Designing a minibinder against a clostridial rubrerythrin diiron-binding domain

The site on this rubrerythrin diiron-binding domain-containing protein from Clostridium posed a problem of mixed chemistry. Its mostly helical surface set aromatic, aliphatic and sulfur-containing side chains beside charged ones, so a binder had to cover nonpolar groups without stranding charges away from water. The starting minibinder had 63 residues, with three helices and a long acidic loop between the second and third. All structures, and all gains, losses and ties reported here, were computational estimates rather than measurements.

Target: MDNLKAEVRKSFRTEMFAFGLYTVLGKQYKNFKPNFGEHLQEAGKQEHMHGRIFKHFYQKQYNIELKEEKVCIAVGKCVGHMLRPMPLNKKLKMISDNEAKVSVEIEKKIAEGGNKDYIKALKRILPDEIAHSKIYSEAFEAK

Starting binder: KKSPLDIAKILFKAFYAGDKGQEKFVKLAKKLLGDDDDDDDDDFDEFDEEDNEEFQEYAEEFQ

Here is the predicted structure of the unmutated complex.
Amino acid sequence: MDNLKAEVRKSFRTEMFAFGLYTVLGKQYKNFKPNFGEHLQEAGKQEHMHGRIFKHFYQKQYNIELKEEKVCIAVGKCVGHMLRPMPLNKKLKMISDNEAKVSVEIEKKIAEGGNKDYIKALKRILPDEIAHSKIYSEAFEAK
Amino acid sequence: KKSPLDIAKILFKAFYAGDKGQEKFVKLAKKLLGDDDDDDDDDFDEFDEEDNEEFQEYAEEFQ
């Protein structure tokens, strides 16, 4: 039905928001550990690619243009700045926990099946979201 | 009334978890930030080459 249409648009907005957020955090914490800031900015680039994948699917499937990427990116950047008083360990835990929830939701949707192009997109995105869910543990939990 | 940190937590939750909150805050952001951002694409155009390659590979699979 039309639940997929709303779901894809929401996912697109979330990914663009996450791109803005990771970009700002990567700049703020470039000196926390070697390559940490670059790792966050790379995660942000992956979220941007995911947003473009959802945008492409949405526009092709529904013949409607999504024009909200700049606004959602800007909100993510603003949130990144406003979160500055929160300690890095707490904000990174918050982000990683939500990325884990997204990963579980994606796994569930892949298992449910449905639109073939949508499932292919989710399968492309899932490994990146799982990796993002581990950023906190990699930064703060000794191996 | 609410601190910037409290607002950030609300926005974060709205974009990651909520559908009703997300729509509300996207509309608000359009009003506050203005829709005059057709001046440039964004700050990341000079790095689009790598993103474009990954996206083109994805798009080619979907023909």

Replacements always refer to the binder. Each candidate was built on the current lead, initially the starting design, and compared with it.

1. The first candidate combined F15L, Y16M and L33A. Binder F15 had packed against target F17, C72 and V75, Y16 had hydrogen-bonded to target E99, and L33 had grazed target V71 and A74. It scored far below the current lead. No reliable pose emerged, leaving the new contacts unknown and the responsible replacement unidentified.

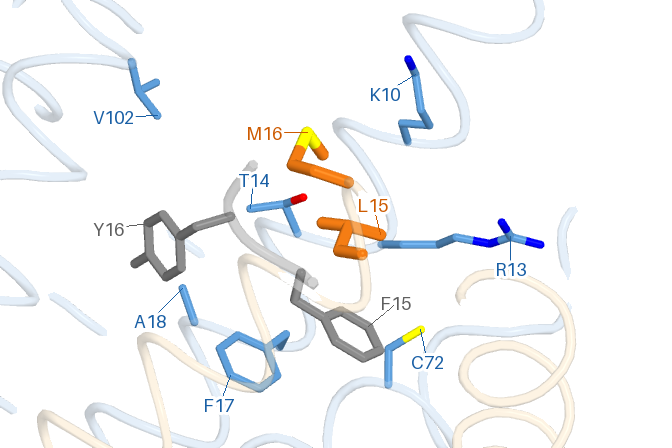
Y16M and F15L, laid onto the earlier pose near target T14, F17 and A18, with old side chains gray, new ones orange and target residues blue. Each close-up shows one of several predicted models, with close polar atoms joined by dashes; the text goes by what most predictions agree on, which may be fewer bonds.

2. Y16W came with K30E. The tyrosine had lain against target T14, F17, A18, N98 and E99, while the lysine had paired with target E68. Computed binding barely moved, and the lead stayed. Tryptophan reached additionally to target L21, Y22 and I95, perhaps offsetting the lost E99 hydrogen bond and the like charge now facing E68.

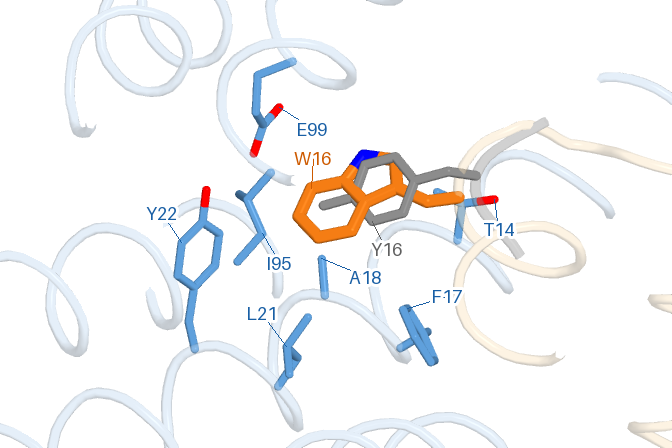
Y16W among target F17, L21, Y22 and I95.

3. K9R and Y16K replaced a lysine resting on target M86 and the tyrosine bonded to target E99. The pair was predicted to destabilize the complex. Binder K16 formed salt bridges with target E47 and E99, but these may not have repaid the cost of partly burying a charge. The new arginine also approached the like-charged target K90.

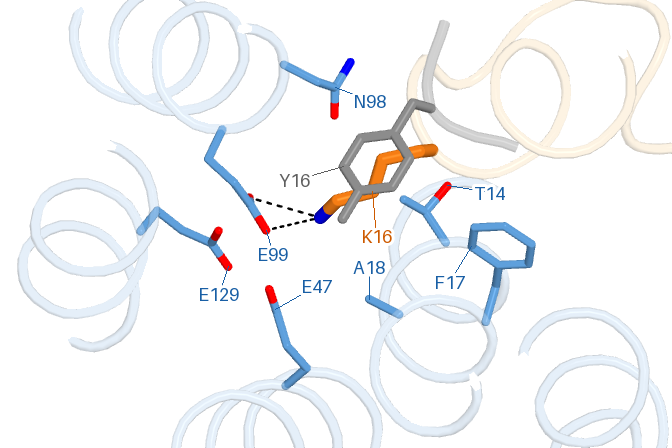
Y16K with target F17, E47 and E99.

4. D38R, E54D and F55N were tried together. Binder D38 had brushed target K70, E54 had touched target M49, and F55 had packed on target M49, R52, I53 and H56. The candidate scored level with the current lead and was not kept. The pose shifted and none of the new residues held a steady contact, suggesting that this end of the third helix contributed little.

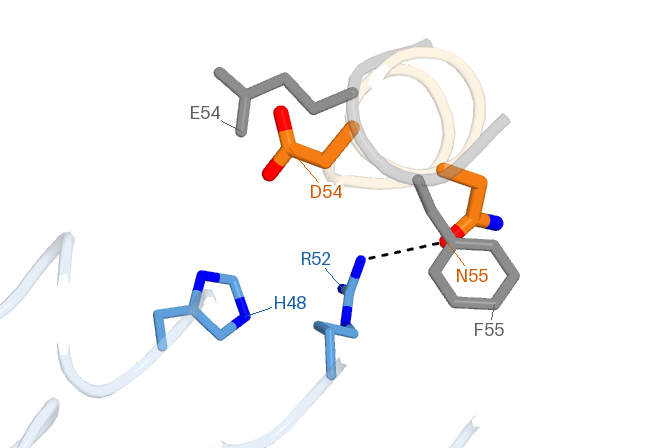
F55N and E54D near target H48 and R52, with the old binder laid onto the new pose.

5. A17Q changed a residue without a steady partner, and D37P one whose backbone had hydrogen-bonded to target K70. Computed binding went up, and both were carried forward. Proline packed on target K70 and V71, while glutamine only grazed target N98. Binder D36 and D39 gained salt bridges to target K70 and K77, respectively, so proline's constrained backbone may have helped organize the loop.

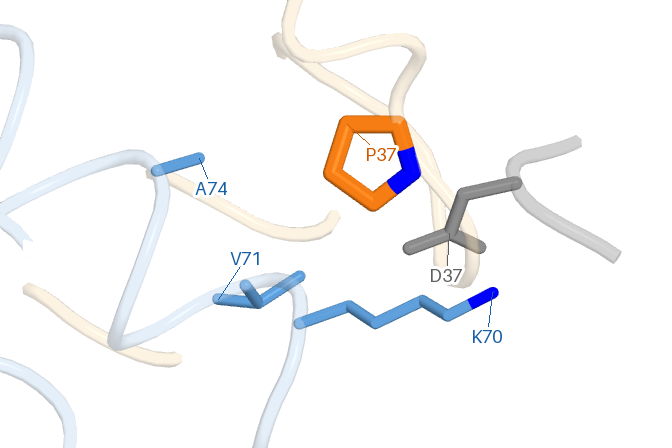
D37P beside target K70, V71 and A74.

6. P4S altered a marginal contact with target M82, and F15N a ring lying against target R13, F17, C72 and V75. This candidate underperformed in silico. Serine still skimmed M82. Asparagine kept the backbone hydrogen bond to target T14 but packed only on F17, probably leaving nonpolar surface poorly covered.

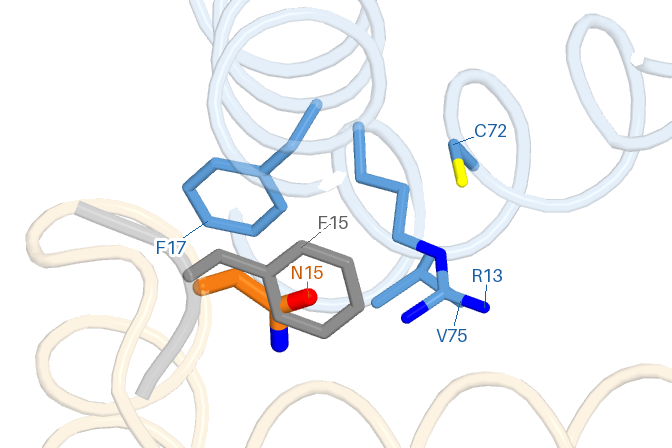
F15N with target R13, F17, C72 and V75.

7. K27E, D42V and D48I replaced charged residues that had lacked steady target contacts. The combination was predicted to stabilize the complex and became the current lead. Binder I48 packed on target M82, and V42 lightly touched target A74 and C78. Exchanging carboxylates for hydrocarbon beside this nonpolar surface plausibly outweighed placing binder E27 near target E68.

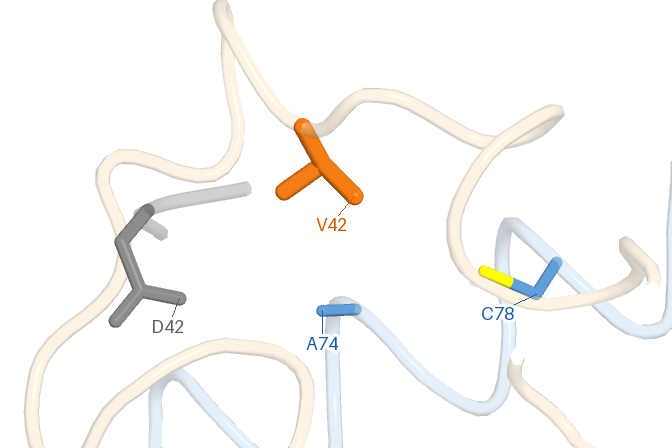
D42V near target A74 and C78, with the old binder laid onto the new pose.

8. Next came F15R, A29I and D35N. Binder F15 had covered target F17, C72 and V75, whereas A29 and D35 had made only glancing contacts around target V71. Computed binding fell sharply, and no dependable pose was found. Forcing a charged group into the phenylalanine's nonpolar surroundings was a likely cause, though it was not isolated.

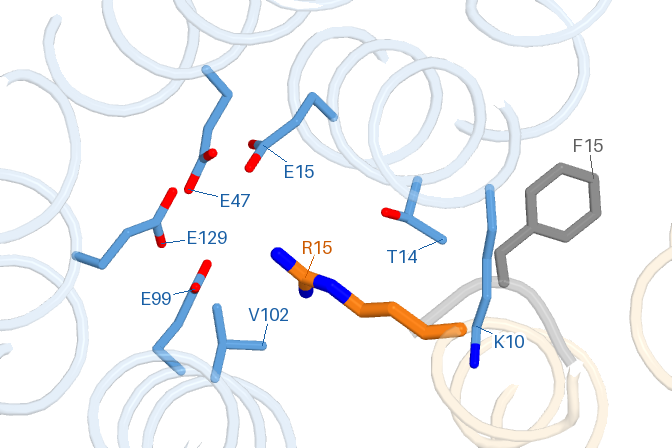
F15R with target K10, T14, E15 and E99.

9. This candidate carried L5V, V26Y, F44I and D51L. Binder L5 had touched target L83 and M86, V26 target R13 and E68, and F44 target K77, C78 and H81; D51 had no steady partner. It outperformed the current lead in silico, and all four were retained. Tyrosine kept the valine's partners and extended to target V71 and C72, a plausible source of the gain. Binder V5 met target P85, I44 packed on target C78, and L51 remained unengaged.

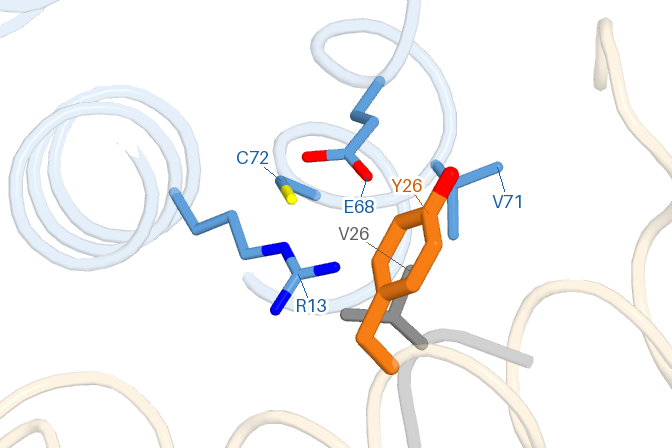
V26Y against target R13, E68, V71 and C72.

10. G34N and I44T replaced a glycine barely reaching target V71 and the isoleucine on target C78. The result scored below the current lead. Neither new residue held a contact, and binder D36 and P37 stopped packing on target K70. Threonine may have been too small and polar, or losing glycine may have disturbed the loop.

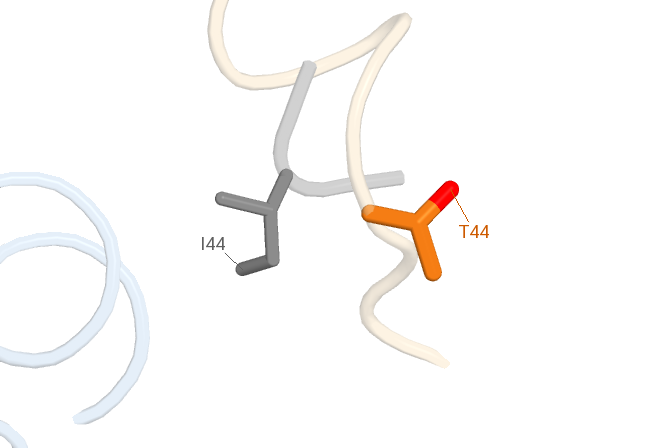
I44T, with the old binder laid onto the new pose and no target residue close enough to draw.

11. P4L, Y16W, G18A and D36Q changed residues that had contacted target M82, E99, K10 and K70, respectively. Computed binding was essentially unchanged, so the lead stood. Leucine kept M82, alanine packed on K10, and glutamine bonded to the backbone of target K67 in place of the K70 salt bridge. Tryptophan again reached target L21, Y22 and I95, but its broader coverage was apparently balanced by losses.

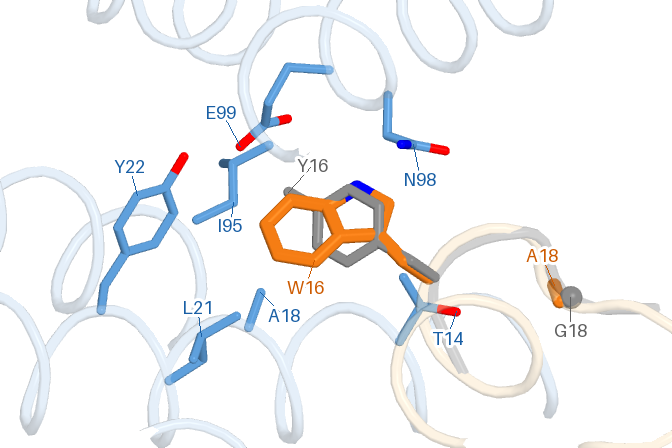
Y16W and G18A, with target A18, L21, Y22 and I95.

12. L11F, F15M and V42G were combined. Binder L11 had packed on target V79, F15 on target F17, C72 and V75, and V42 on target C78. The set was predicted to destabilize the complex severely. The bulkier F11 scarcely reached V79, methionine lost C72 and V75, and glycine made no steady contact. Shape therefore seemed to matter as well as hydrophobicity.

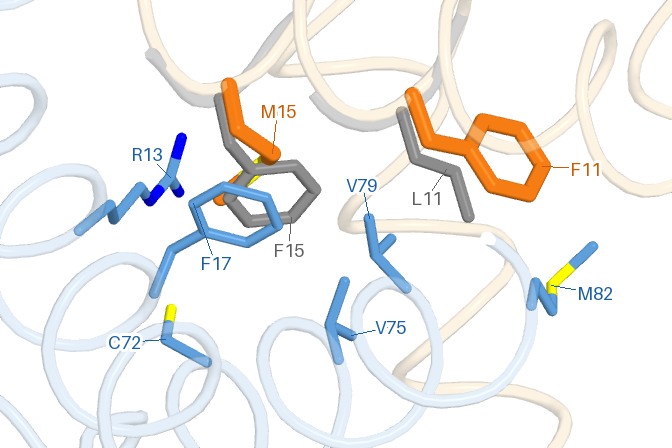
F15M and L11F with target F17, C72, V75 and V79.

13. F12V, F15I and E23L came next. Binder F12 had sat among target F17, L21, M94, I95 and N98, F15 had spanned target F17, C72 and V75, and E23 had paired with target R13. Computed binding went down. Valine retained only M94, isoleucine missed C72 and V75, and the salt bridge disappeared. Short, branched side chains apparently lacked the rings' reach.

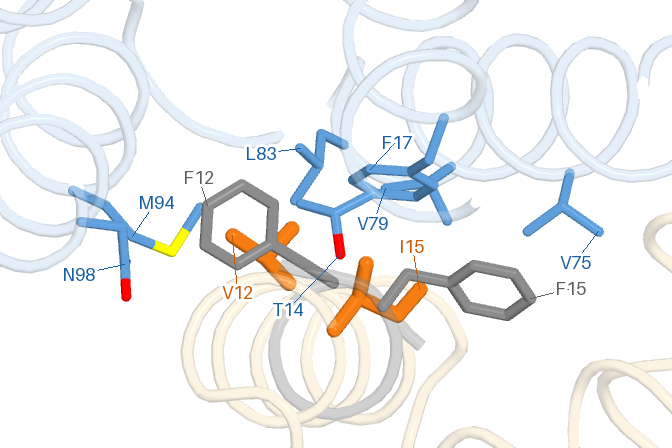
F12V and F15I with target F17, V75 and M94.

14. Y26V undid the tyrosine lying on target R13, E68, V71 and C72, while D39Y replaced an aspartate paired with target K77. The candidate underperformed badly in silico. Without a trustworthy pose, contacts could not explain the drop, though both lost packing and lost charge pairing were possible causes.

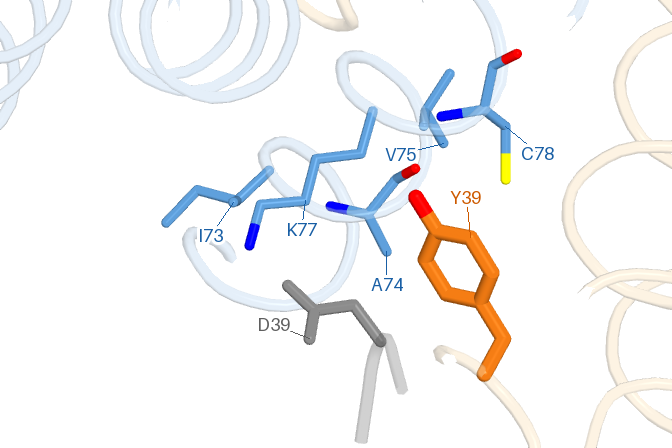
D39Y, laid onto the earlier pose beside target I73, A74 and K77.

15. F12I, Y26R and D36L replaced the rings contacting target I95 and V71, respectively, and the aspartate paired with target K70. This combination scored far below the current lead. In a shifted pose, isoleucine lost target L21, I95 and N98, and leucine found no partner. Arginine paired with target E68 but sat near target R13, so the mixed charges there probably suited a neutral ring better.

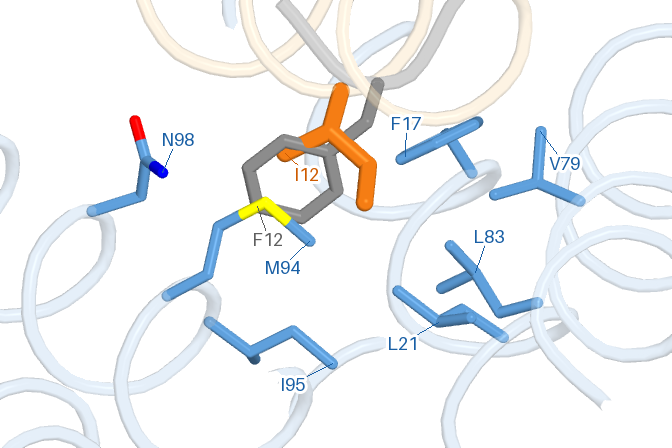
F12I with target F17, V79 and M94.

16. E23R, Y26Q and P37V altered the salt bridge to target R13, the ring spanning target R13 to C72, and the proline on target K70 and V71. Computed binding dropped steeply. None of the new residues held a steady contact. Charge reversal beside R13 and the loss of packing could both have contributed.

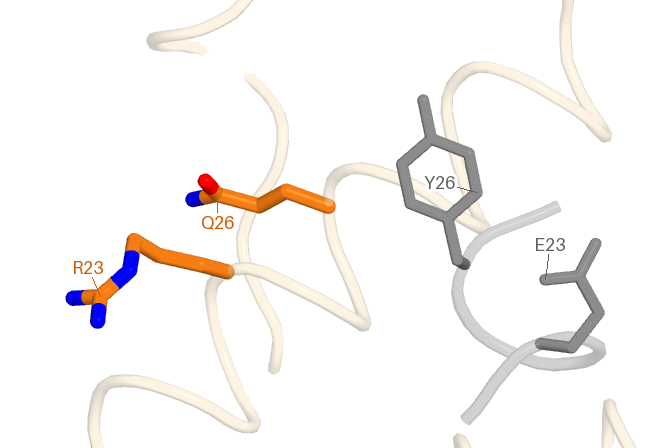
Y26Q and E23R, with the old binder laid onto the new pose and no target residue close enough to draw.

17. Y26V, P37A and I48D changed residues packing on target C72, K70 and M82, respectively. Together they were predicted to destabilize the complex. The pose shifted, valine fell short of target V71 and C72, alanine only grazed V71, and aspartate left M82. These losses supported the earlier packing explanations without separating their contributions.

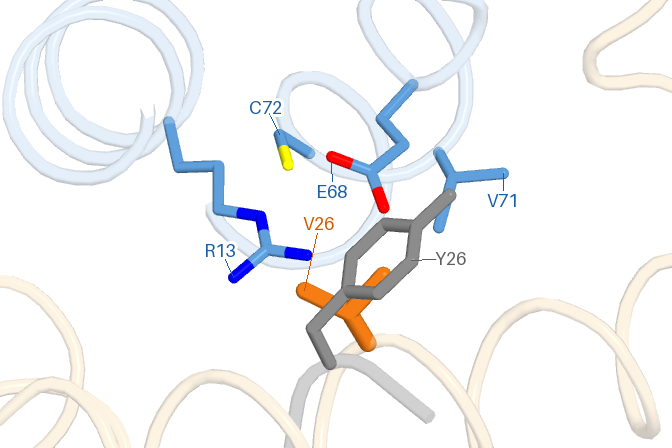
Y26V with target R13, E68, V71 and C72.

18. Y16M and D39E replaced the tyrosine bonded to target E99 and the aspartate paired with target K77. The candidate scored above the current lead, and both were kept. Methionine packed on target F17 and A18 and made a backbone hydrogen bond to target N98. Glutamate lost the salt bridge but added target I73 to its packing on A74 and K77. Improved fit may have outweighed the lost polar interactions, though neither replacement could be credited alone. Y16M had also appeared in candidate 1, which pointed to F15L or L33A as the likelier trouble there.

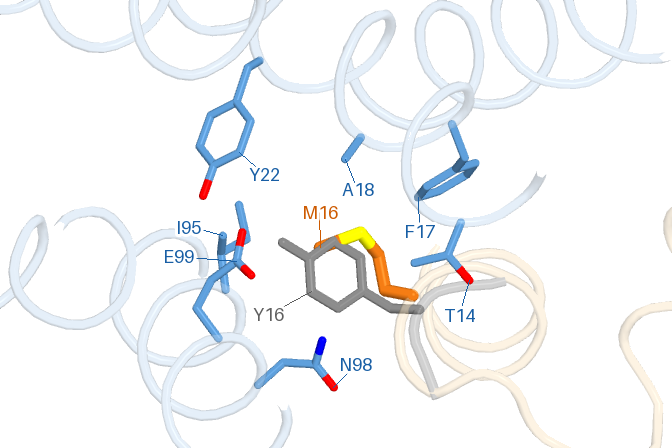
Y16M with target F17, A18, N98 and E99.

Candidate 18 was the best design overall, scoring far above the start with a confidently predicted interface. It carried L5V, Y16M, A17Q, V26Y, K27E, D37P, D39E, D42V, F44I, D48I and D51L.

Final binder: KKSPVDIAKILFKAFMQGDKGQEKFYELAKKLLGDDPDEDDVDIDEFIEELNEEFQEYAEEFQ

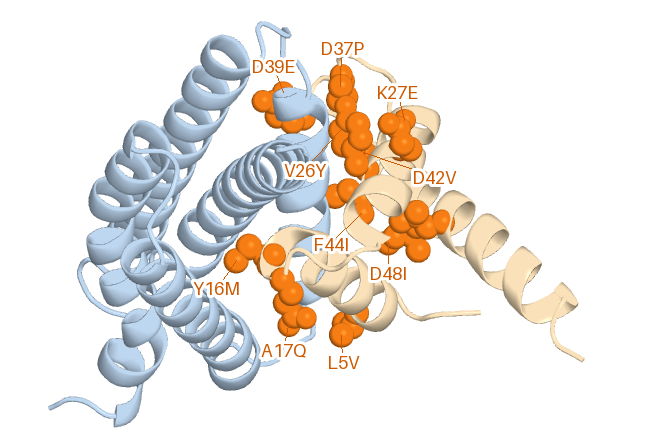
The final complex, with the target pale blue, the binder pale orange and side chains differing from the start shown as orange spheres.

The predictions favored an aromatic core: binder F12 among target F17, L21, M94 and I95, binder F15 against target F17 and V75, and binder Y26 across target R13, E68, V71 and C72. Every candidate that removed one of these rings scored lower, although other replacements always accompanied the change. Position 16 was more permissive, accommodating the large neutral side chains of methionine, tyrosine and tryptophan, whereas the candidate with lysine there fared worse.

Around that core, the models favored nonpolar side chains at binder positions 11, 42, 44 and 48 along the target helix from V75 to M82, and proline at 37 beside target K70 and V71. Acidic groups suited the rim, where binder E23, D36 and D40 paired with target R13, K70 and K77, respectively. The changes to avoid, on these predictions, were shrinking the core rings, putting charged or small polar groups against nonpolar patches, and bringing positive charge near target R13.